The target was a lipocalin family protein from Lacibacter: MKKLLFCLFLLTAVFSCRKPQDTPALQNILTQGTWRISLLRNNGNNITYLYTGWQFTFNADKTMQVTDGVTTYNGTWTENPQGDTFELDISSTELELEYISKLWHNELLNPKQVLFHNDRNNPTQELQFTKL

The starting binder was a nanobody of 118 residues: QVQLVESGGGLVQAGGSLRLSCAASRSISRILFMGWYRQAPGKQRELVADISSRGITNYADSVKGRFTIARDNAKNTAYLQMNSLKPEDTAVYYCNAETLRPRFPNLWGQGTQVTVSS

Backbone model:
């Protein structure tokens, strides 16, 4: 009796494991701690200095904040179900934040560094966040 | 058409000063940064200085402490104060702007000659 129930639970568990929805890697990484832009390159030109002093927080509910300790801007972030894109939509009048408020493609994801590019086939921009 | 127009170039003795100005030929908005590049004969164009809409500046190592960039956002004008000029600063100086405007995301001026005599 108990052994037949165990076999049934094993089949159910195996079937569930065969179709697990992995938590997207980006959500597990970005929601931990605060982040700074450590690289923004545009056509080979390093313009990272435009983002000095801003700290980014990404929340599990897909909201996000950017602050310099004086002003805080709110926004949203999303990732596609495949876990290979990252989109920012930051509500701000700051041109620098508007400039990065777009779709990005995942290049490298580590617990302390995440790297994106603007186009999968012909990238001209690179964006990197580093955990503070 | 939108063009950037440089002014204030010329001939100056080593140790002297010049002030360059850069203005748009007509009103434009949403300028992310403005800056200056220079090109000497036979050399590649190099960054001199940039300034963001927030006033954050960036300088080439060769000009730090001698050059100061400033920006008037209301006039869409950038200024480059060049002090303690050296003969190696001799070049054509080009104004540059990066914008969020779809039709003209990057703008260049025609250039202004700066000549520093020894």
């Amino acid at each position: 009796m108990k052994k037949l129930l165990f076999c049934l639970f094993l089949l159910t568990a195996v079937f569930s494991c065969r179709k697990p929805q992995d938590t997207p890697a980006l959500q597990n990484i970005l929601t931990q701690g605060t982040w700074r832009i450590s690289l923004l390159r545009n056509n080979g030109n390093n313009i990272t200095y435009l983002y000095t002093g801003w700290q980014f927080t990404f929340n599990a509910d897909k909201t996000m904040q950017v602050t310099d300790g004086v002003t805080t801007y709110n926004g949203t972030w999303t990732e596609n179900p495949q876990g290979d894109t990252f989109e920012l939509d930051i509500s701000s009048t700051e041109l620098e934040l508007e400039y990065i408020s777009k779709l990005w493609h995942n290049e490298l994801l580590n617990p302390k560094q995440v790297l994106f590019h603007n186009d999968r086939n012909n990238p001209t921009q690179e964006l990197q966040f580093t955990k503070l | 058409q939108v063009q950037l127009v440089e002014s204030g170039g010329g001939l100056v003795q080593a140790g002297g000063s010049l002030r360059l100005s850069c203005a748009a030929s007509r009103s434009i908005s949403r300028i992310l940064f403005m800056g200056w590049y220079r090109q000497a004969p036979g050399k590649q164009r190099e960054l001199v200085a940039d300034i963001s809409s927030r006033g954050i500046t960036n300088y080439a190592d060769s000009v730090k402490g001698r050059f100061t960039i400033a920006r008037d956002n209301a006039k869409n004008t950038a200024y480059l104060q060049m002090n303690s000029l050296k003969p190696e600063d001799t070049a054509v100086y080009y104004c540059n702007a990066e914008t969020l405007r779809p039709r003209f995301p990057n703008l260049w001026g025609q250039g202004t000659q700066v000549t520093v005599s020894s």

The site combined the target's helical residues Y49, L50, L95, E96, E98 and Y99 with N42 on a strand and loop residues including I47, T52, W54 and E94. The nanobody's CDR1 loop lay against the leucines, CDR2 reached Y49 and E96, and CDR3 met Y99.

All structures here were computed, and each outcome reflects how a prediction model scored the interface, with nothing measured. Numbering runs sequentially along each chain rather than by an antibody scheme. Changes always refer to the binder, and each design was built on and compared with the incumbent, the best design up to that point.

The first design made the change E98V in CDR3, where the glutamate had hydrogen-bonded to target Y99. The modelled interface deteriorated. Valine only grazed target N42, and was probably too short to offer Y99 anything in place of the lost bond.

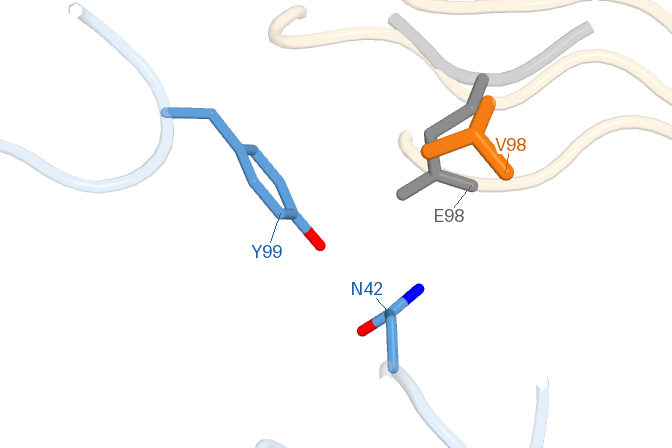
E98V beside target N42 and Y99, with the old side chain in gray, the new one in orange and target residues in blue. The close-ups each come from a single predicted structure, whose polar contacts are dashed; the text counts only contacts that most of the models share.

S53L+E98K replaced two hydrogen-bonding residues, S53 in CDR2 at target E96 and the binder's E98 at target Y99. The result was far inferior by the score, and the model could not place the binder reliably. Leucine has no hydroxyl to offer a carboxylate, which may explain the loss, although the lysine could also have contributed.

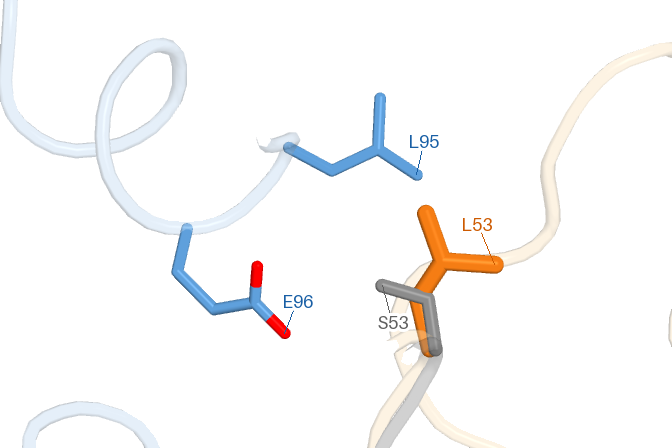
S53L near target L95 and E96, with the variant laid onto the earlier design's pose.

S52I+I56E altered CDR2, where S52 had brushed target L50 and E96 and I56 had rested against Y49. The modelled interface deteriorated sharply, leaving no dependable pose. A branched side chain may not have fitted at 52, or a new negative charge may have been unwelcome near this acidic site.

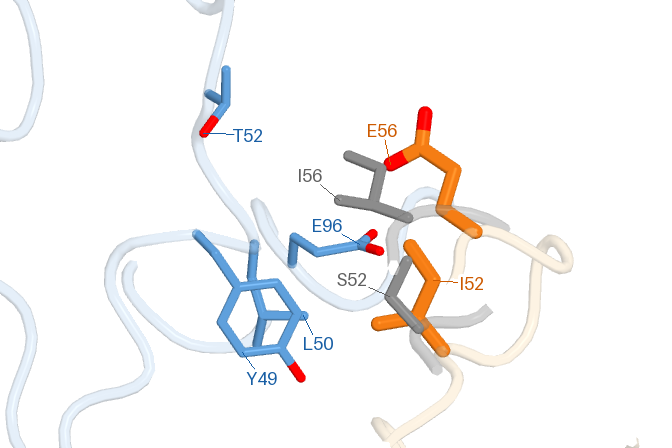
S52I and I56E with target Y49, L50, T52 and E96.

In S53T+L100Y, the serine had bonded to target E96, and the CDR3 leucine had lain against target E98 and Y99. This design scored far below the incumbent, and its placement was uncertain. Threonine retains a hydroxyl but adds a methyl group, while tyrosine is considerably bigger than leucine, so crowding at either position was plausible.

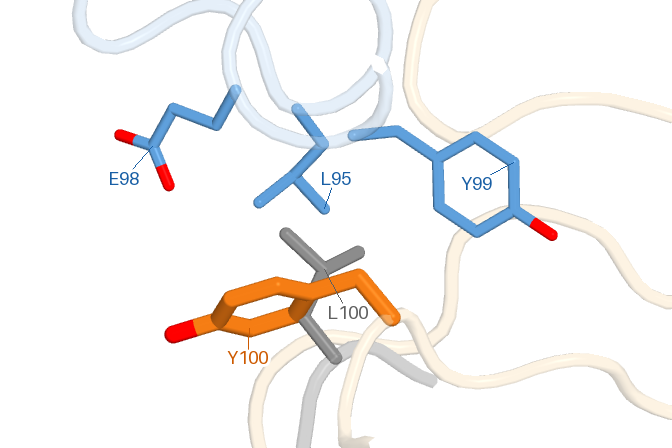
L100Y with target L95, E98 and Y99.

L32F changed a CDR1 leucine that had nestled among target L50, L95, E96 and Y99. The modelled interface deteriorated greatly, and no convincing pose emerged. Since this was the only change, a greasy side chain was evidently not enough here. The flat, rigid ring probably fitted the space less well than leucine.

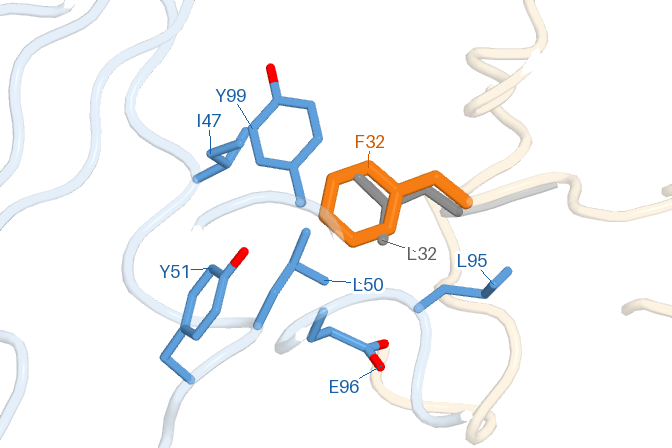
L32F among target I47, L50, Y51, L95, E96 and Y99.

N58F replaced a CDR2 asparagine that had leaned on target Y49. The score was essentially unchanged, and the incumbent stayed. Phenylalanine leaned on the same tyrosine, and binder R54 gained a hydrogen bond to the backbone of target T52. Position 58 seemed able to make its contact with either a polar or an aromatic side chain.

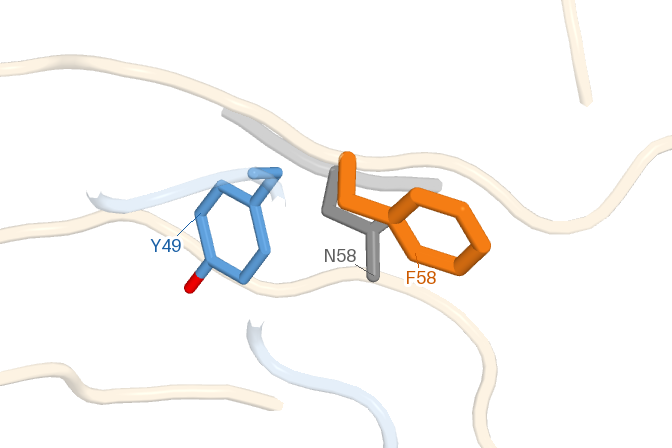
N58F beside target Y49.

I51G+E98G+L100F involved CDR2's I51, which had skimmed target Y49, and CDR3's E98 and L100, which had respectively bonded to Y99 and packed against target E98 and Y99. The design was inferior by the score. G51 and F100 kept their predecessors' contacts, but G98 had no consistent partner. New hydrogen bonds, from binder R54 to the target T52 backbone and from binder N106 to target N42, did not compensate. Losing the side chain at 98 was a likely cost, though the changes could not be separated.

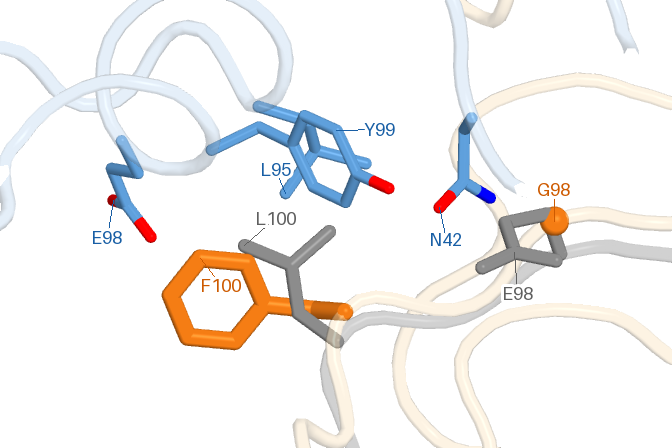
L100F and E98G with target N42, L95, E98 and Y99.

D50S replaced a CDR2 aspartate that had packed against target Y49. The modelled interface improved, and this design became the incumbent. Serine formed a hydrogen bond to Y49. Elsewhere, binder L100 gained contact with target L95, and R54 bonded to the target T52 backbone while losing its salt bridge to E96. A small neutral hydroxyl probably suited the tyrosine better, and shedding a negative charge may have helped against an acidic site.

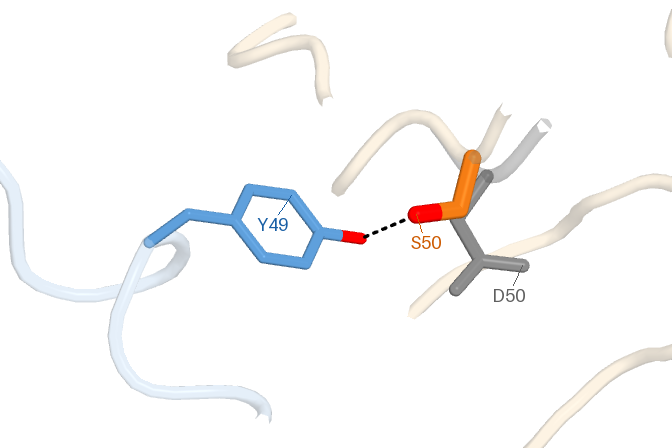
D50S beside target Y49.

S52W+S53I+R54F rewrote a stretch of CDR2. S52 had lightly touched target Y49, L50 and E96, and S53 had bonded to E96. R54 had bonded to the backbone of target L50 and T52 while lying against W54 and E96. The variant was far inferior by the score and had no trustworthy pose. Hydrophobic replacements could not supply those side-chain hydrogen bonds, and tryptophan may also have crowded the loop.

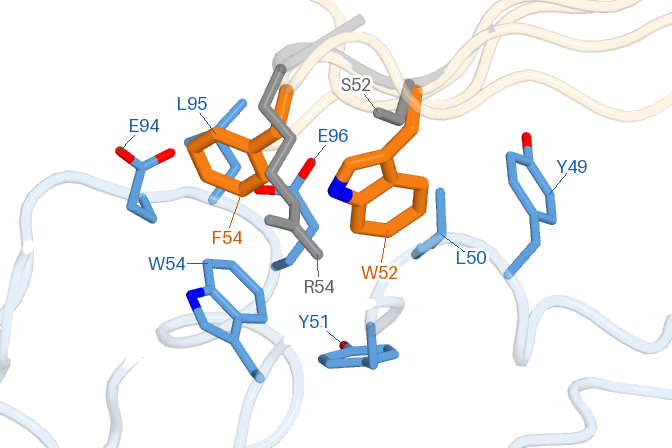
R54F and S52W, laid onto the earlier design's pose, with target Y49, L50, Y51, W54, E94, L95 and E96.

T57S+E98F paired a CDR2 threonine that had just reached target Y49 with the CDR3 glutamate, which in this incumbent bonded to target N42. The design was superior by the score, and both changes were carried forward. S57 remained a marginal contact, whereas F98 packed against target Y99. The ring may have covered the tyrosine as valine and glycine could not, while also removing a negative charge. Neither change was tested alone, however.

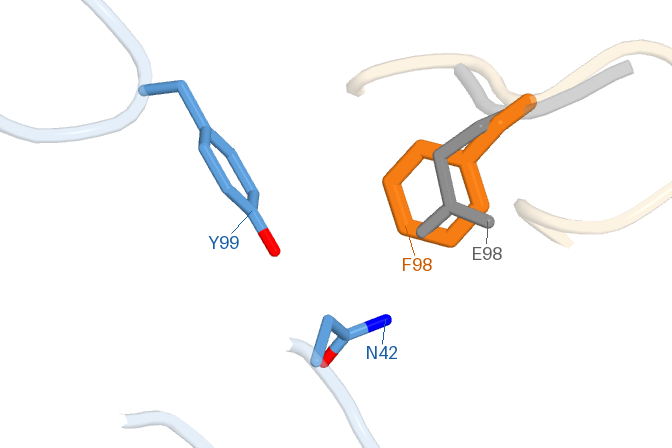
E98F with target N42 and Y99.

L32W returned to the leucine surrounded by target L50, L95, E96 and Y99. The modelled interface deteriorated severely. Tryptophan kept those neighbours, reached target I47 and hydrogen-bonded to E96, while binder R54 picked up target E94 and I56 picked up L50. But binder F33 lost I47, S50 lost its bond to Y49, and S53 lost its bond to E96. The large ring apparently made its own contacts by displacing those around it.

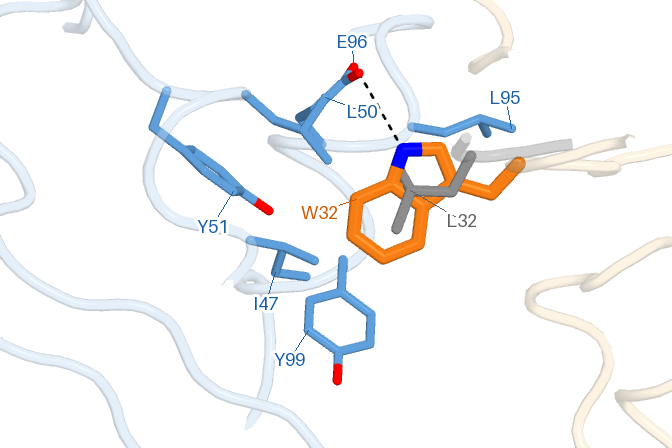
L32W among target I47, L50, Y51, L95, E96 and Y99.

S52M+R54Y exchanged the serine close to target Y49, L50 and E96, together with the arginine that had bonded to the target backbone and packed against W54 and E96. The design fell far short of the incumbent by the score, with its position unresolved. Tyrosine lacks arginine's positive charge and array of hydrogen-bond donors, and methionine may have been too large for 52.

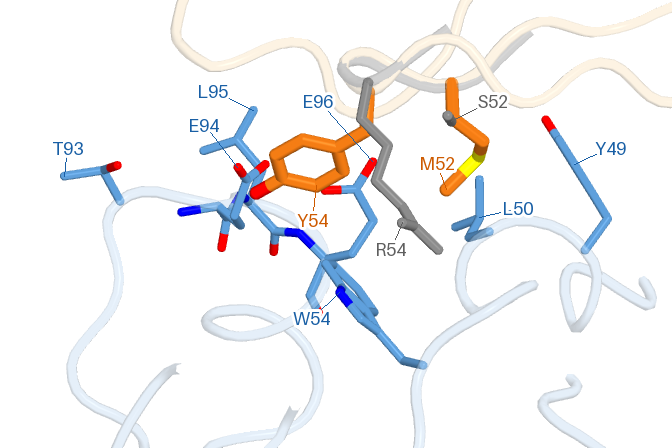
R54Y and S52M, laid onto the earlier design's pose, with target Y49, L50, W54, T93, E94, L95 and E96.

L32F+R54S changed both the leucine among target L50, L95, E96 and Y99 and the arginine spanning L50, T52, W54 and E96. A large deterioration of the modelled interface followed, with no reliable pose. L32F alone had already done similar damage in an earlier background, so this said little about the serine.

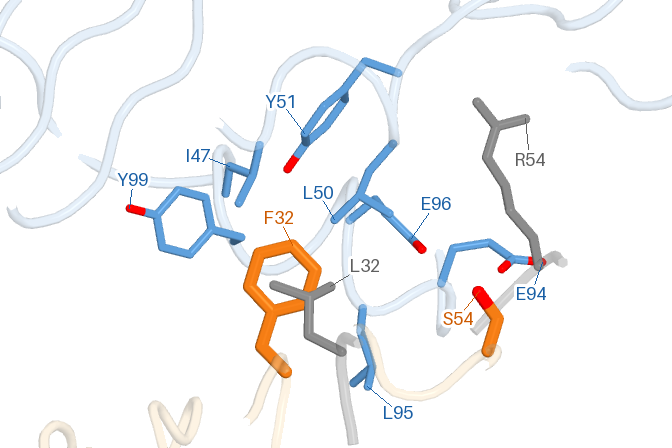
L32F and R54S with target I47, L50, Y51, E94, L95, E96 and Y99.

R30K+L32G altered CDR1, where R30 had formed a salt bridge with target E98 and L32 had filled the space between L50, L95, E96 and Y99. The variant was far inferior by the score, and the model did not settle on a pose. Lysine preserved the charge, whereas glycine removed the whole leucine side chain. An unfilled space at 32 was therefore the likelier cause, though unproven.

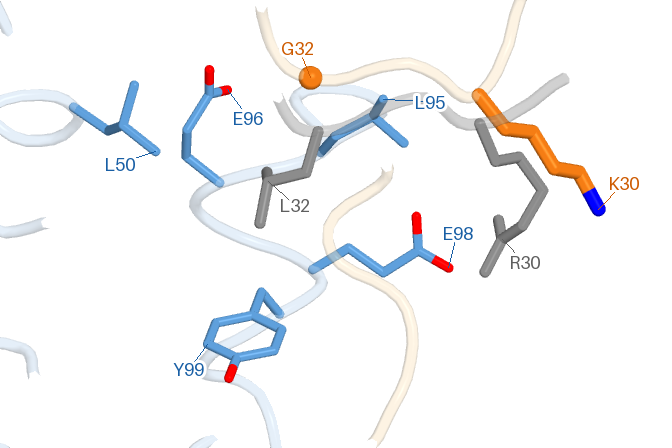
L32G and R30K with target L50, L95, E96, E98 and Y99.

F33I+S52G+I56A made three side chains smaller. F33 in CDR1 had packed against target I47 and L50, S52 had grazed Y49, L50 and E96, and I56 had lain against Y49 and T52. The modelled interface improved, and this design became the incumbent. I33 and G52 kept the same neighbours, and A56 retained only Y49. The contacts did not explain the gain. Less bulk may have let the loops seat more comfortably, but no single change could be credited.

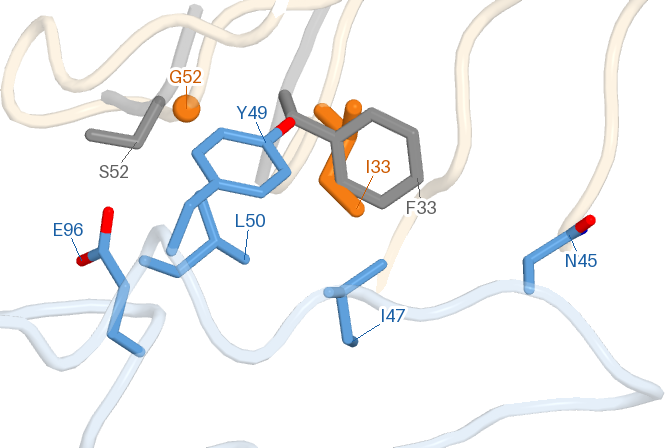
F33I and S52G with target N45, I47, Y49, L50 and E96.

G52F+S57N+L100N replaced the glycine bordering target Y49, L50 and E96, the serine at the edge of Y49, and the leucine against target L95, E98 and Y99. The modelled interface deteriorated markedly, and no credible pose was found. Phenylalanine may have overfilled position 52, and asparagine at 100 would have put a polar amide against a largely hydrophobic patch.

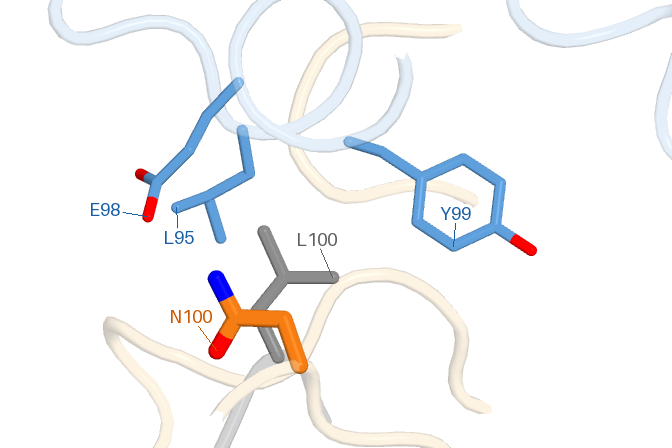
L100N near target L95, E98 and Y99, with the variant laid onto the earlier design's pose.

The best design overall carried F33I+D50S+S52G+I56A+T57S+E98F. It was far superior to the start by the score, and its interface was predicted with confidence.

Its sequence was: QVQLVESGGGLVQAGGSLRLSCAASRSISRILIMGWYRQAPGKQRELVASIGSRGASNYADSVKGRFTIARDNAKNTAYLQMNSLKPEDTAVYYCNAFTLRPRFPNLWGQGTQVTVSS

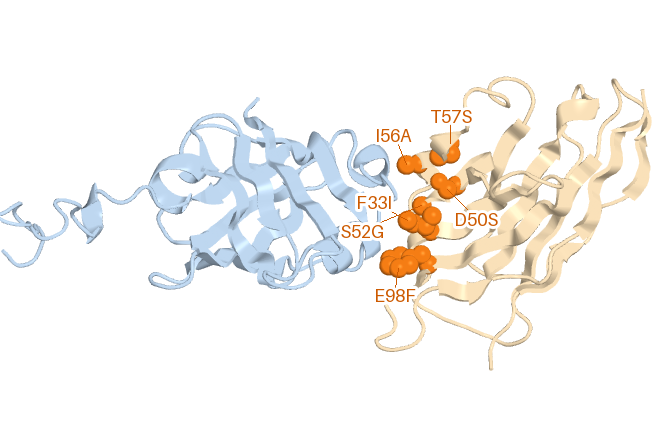
The whole final complex, with the target in pale blue, the binder in pale orange and side chains that differ from the start as orange spheres.

The predictions favored a binder that covered the target's hydrophobic patch with side chains of the right size. Leucine at 32 sat among target L50, L95, E96 and Y99, and aromatic rings there were strongly disfavored. Binder I33 covered target I47 and L50, while F98 and L100 packed on Y99, with L100 also reaching L95. Valine or glycine at 98 appeared only in inferior designs.

Around that patch, the predictions favored hydrogen-bond donors and positive charge: binder S50 for target Y49, S53 for E96, R54 for the L50 backbone and the surface of W54, E94 and E96, and R30 for target E98. Only the preference for serine over aspartate at 50 was isolated. Near target Y49, alanine sufficed at binder position 56, and either asparagine or phenylalanine at 58. The changes to avoid were any at 32, bulk at 52, and replacement of S53 or R54, although the evidence for those CDR2 positions came entirely from combined changes.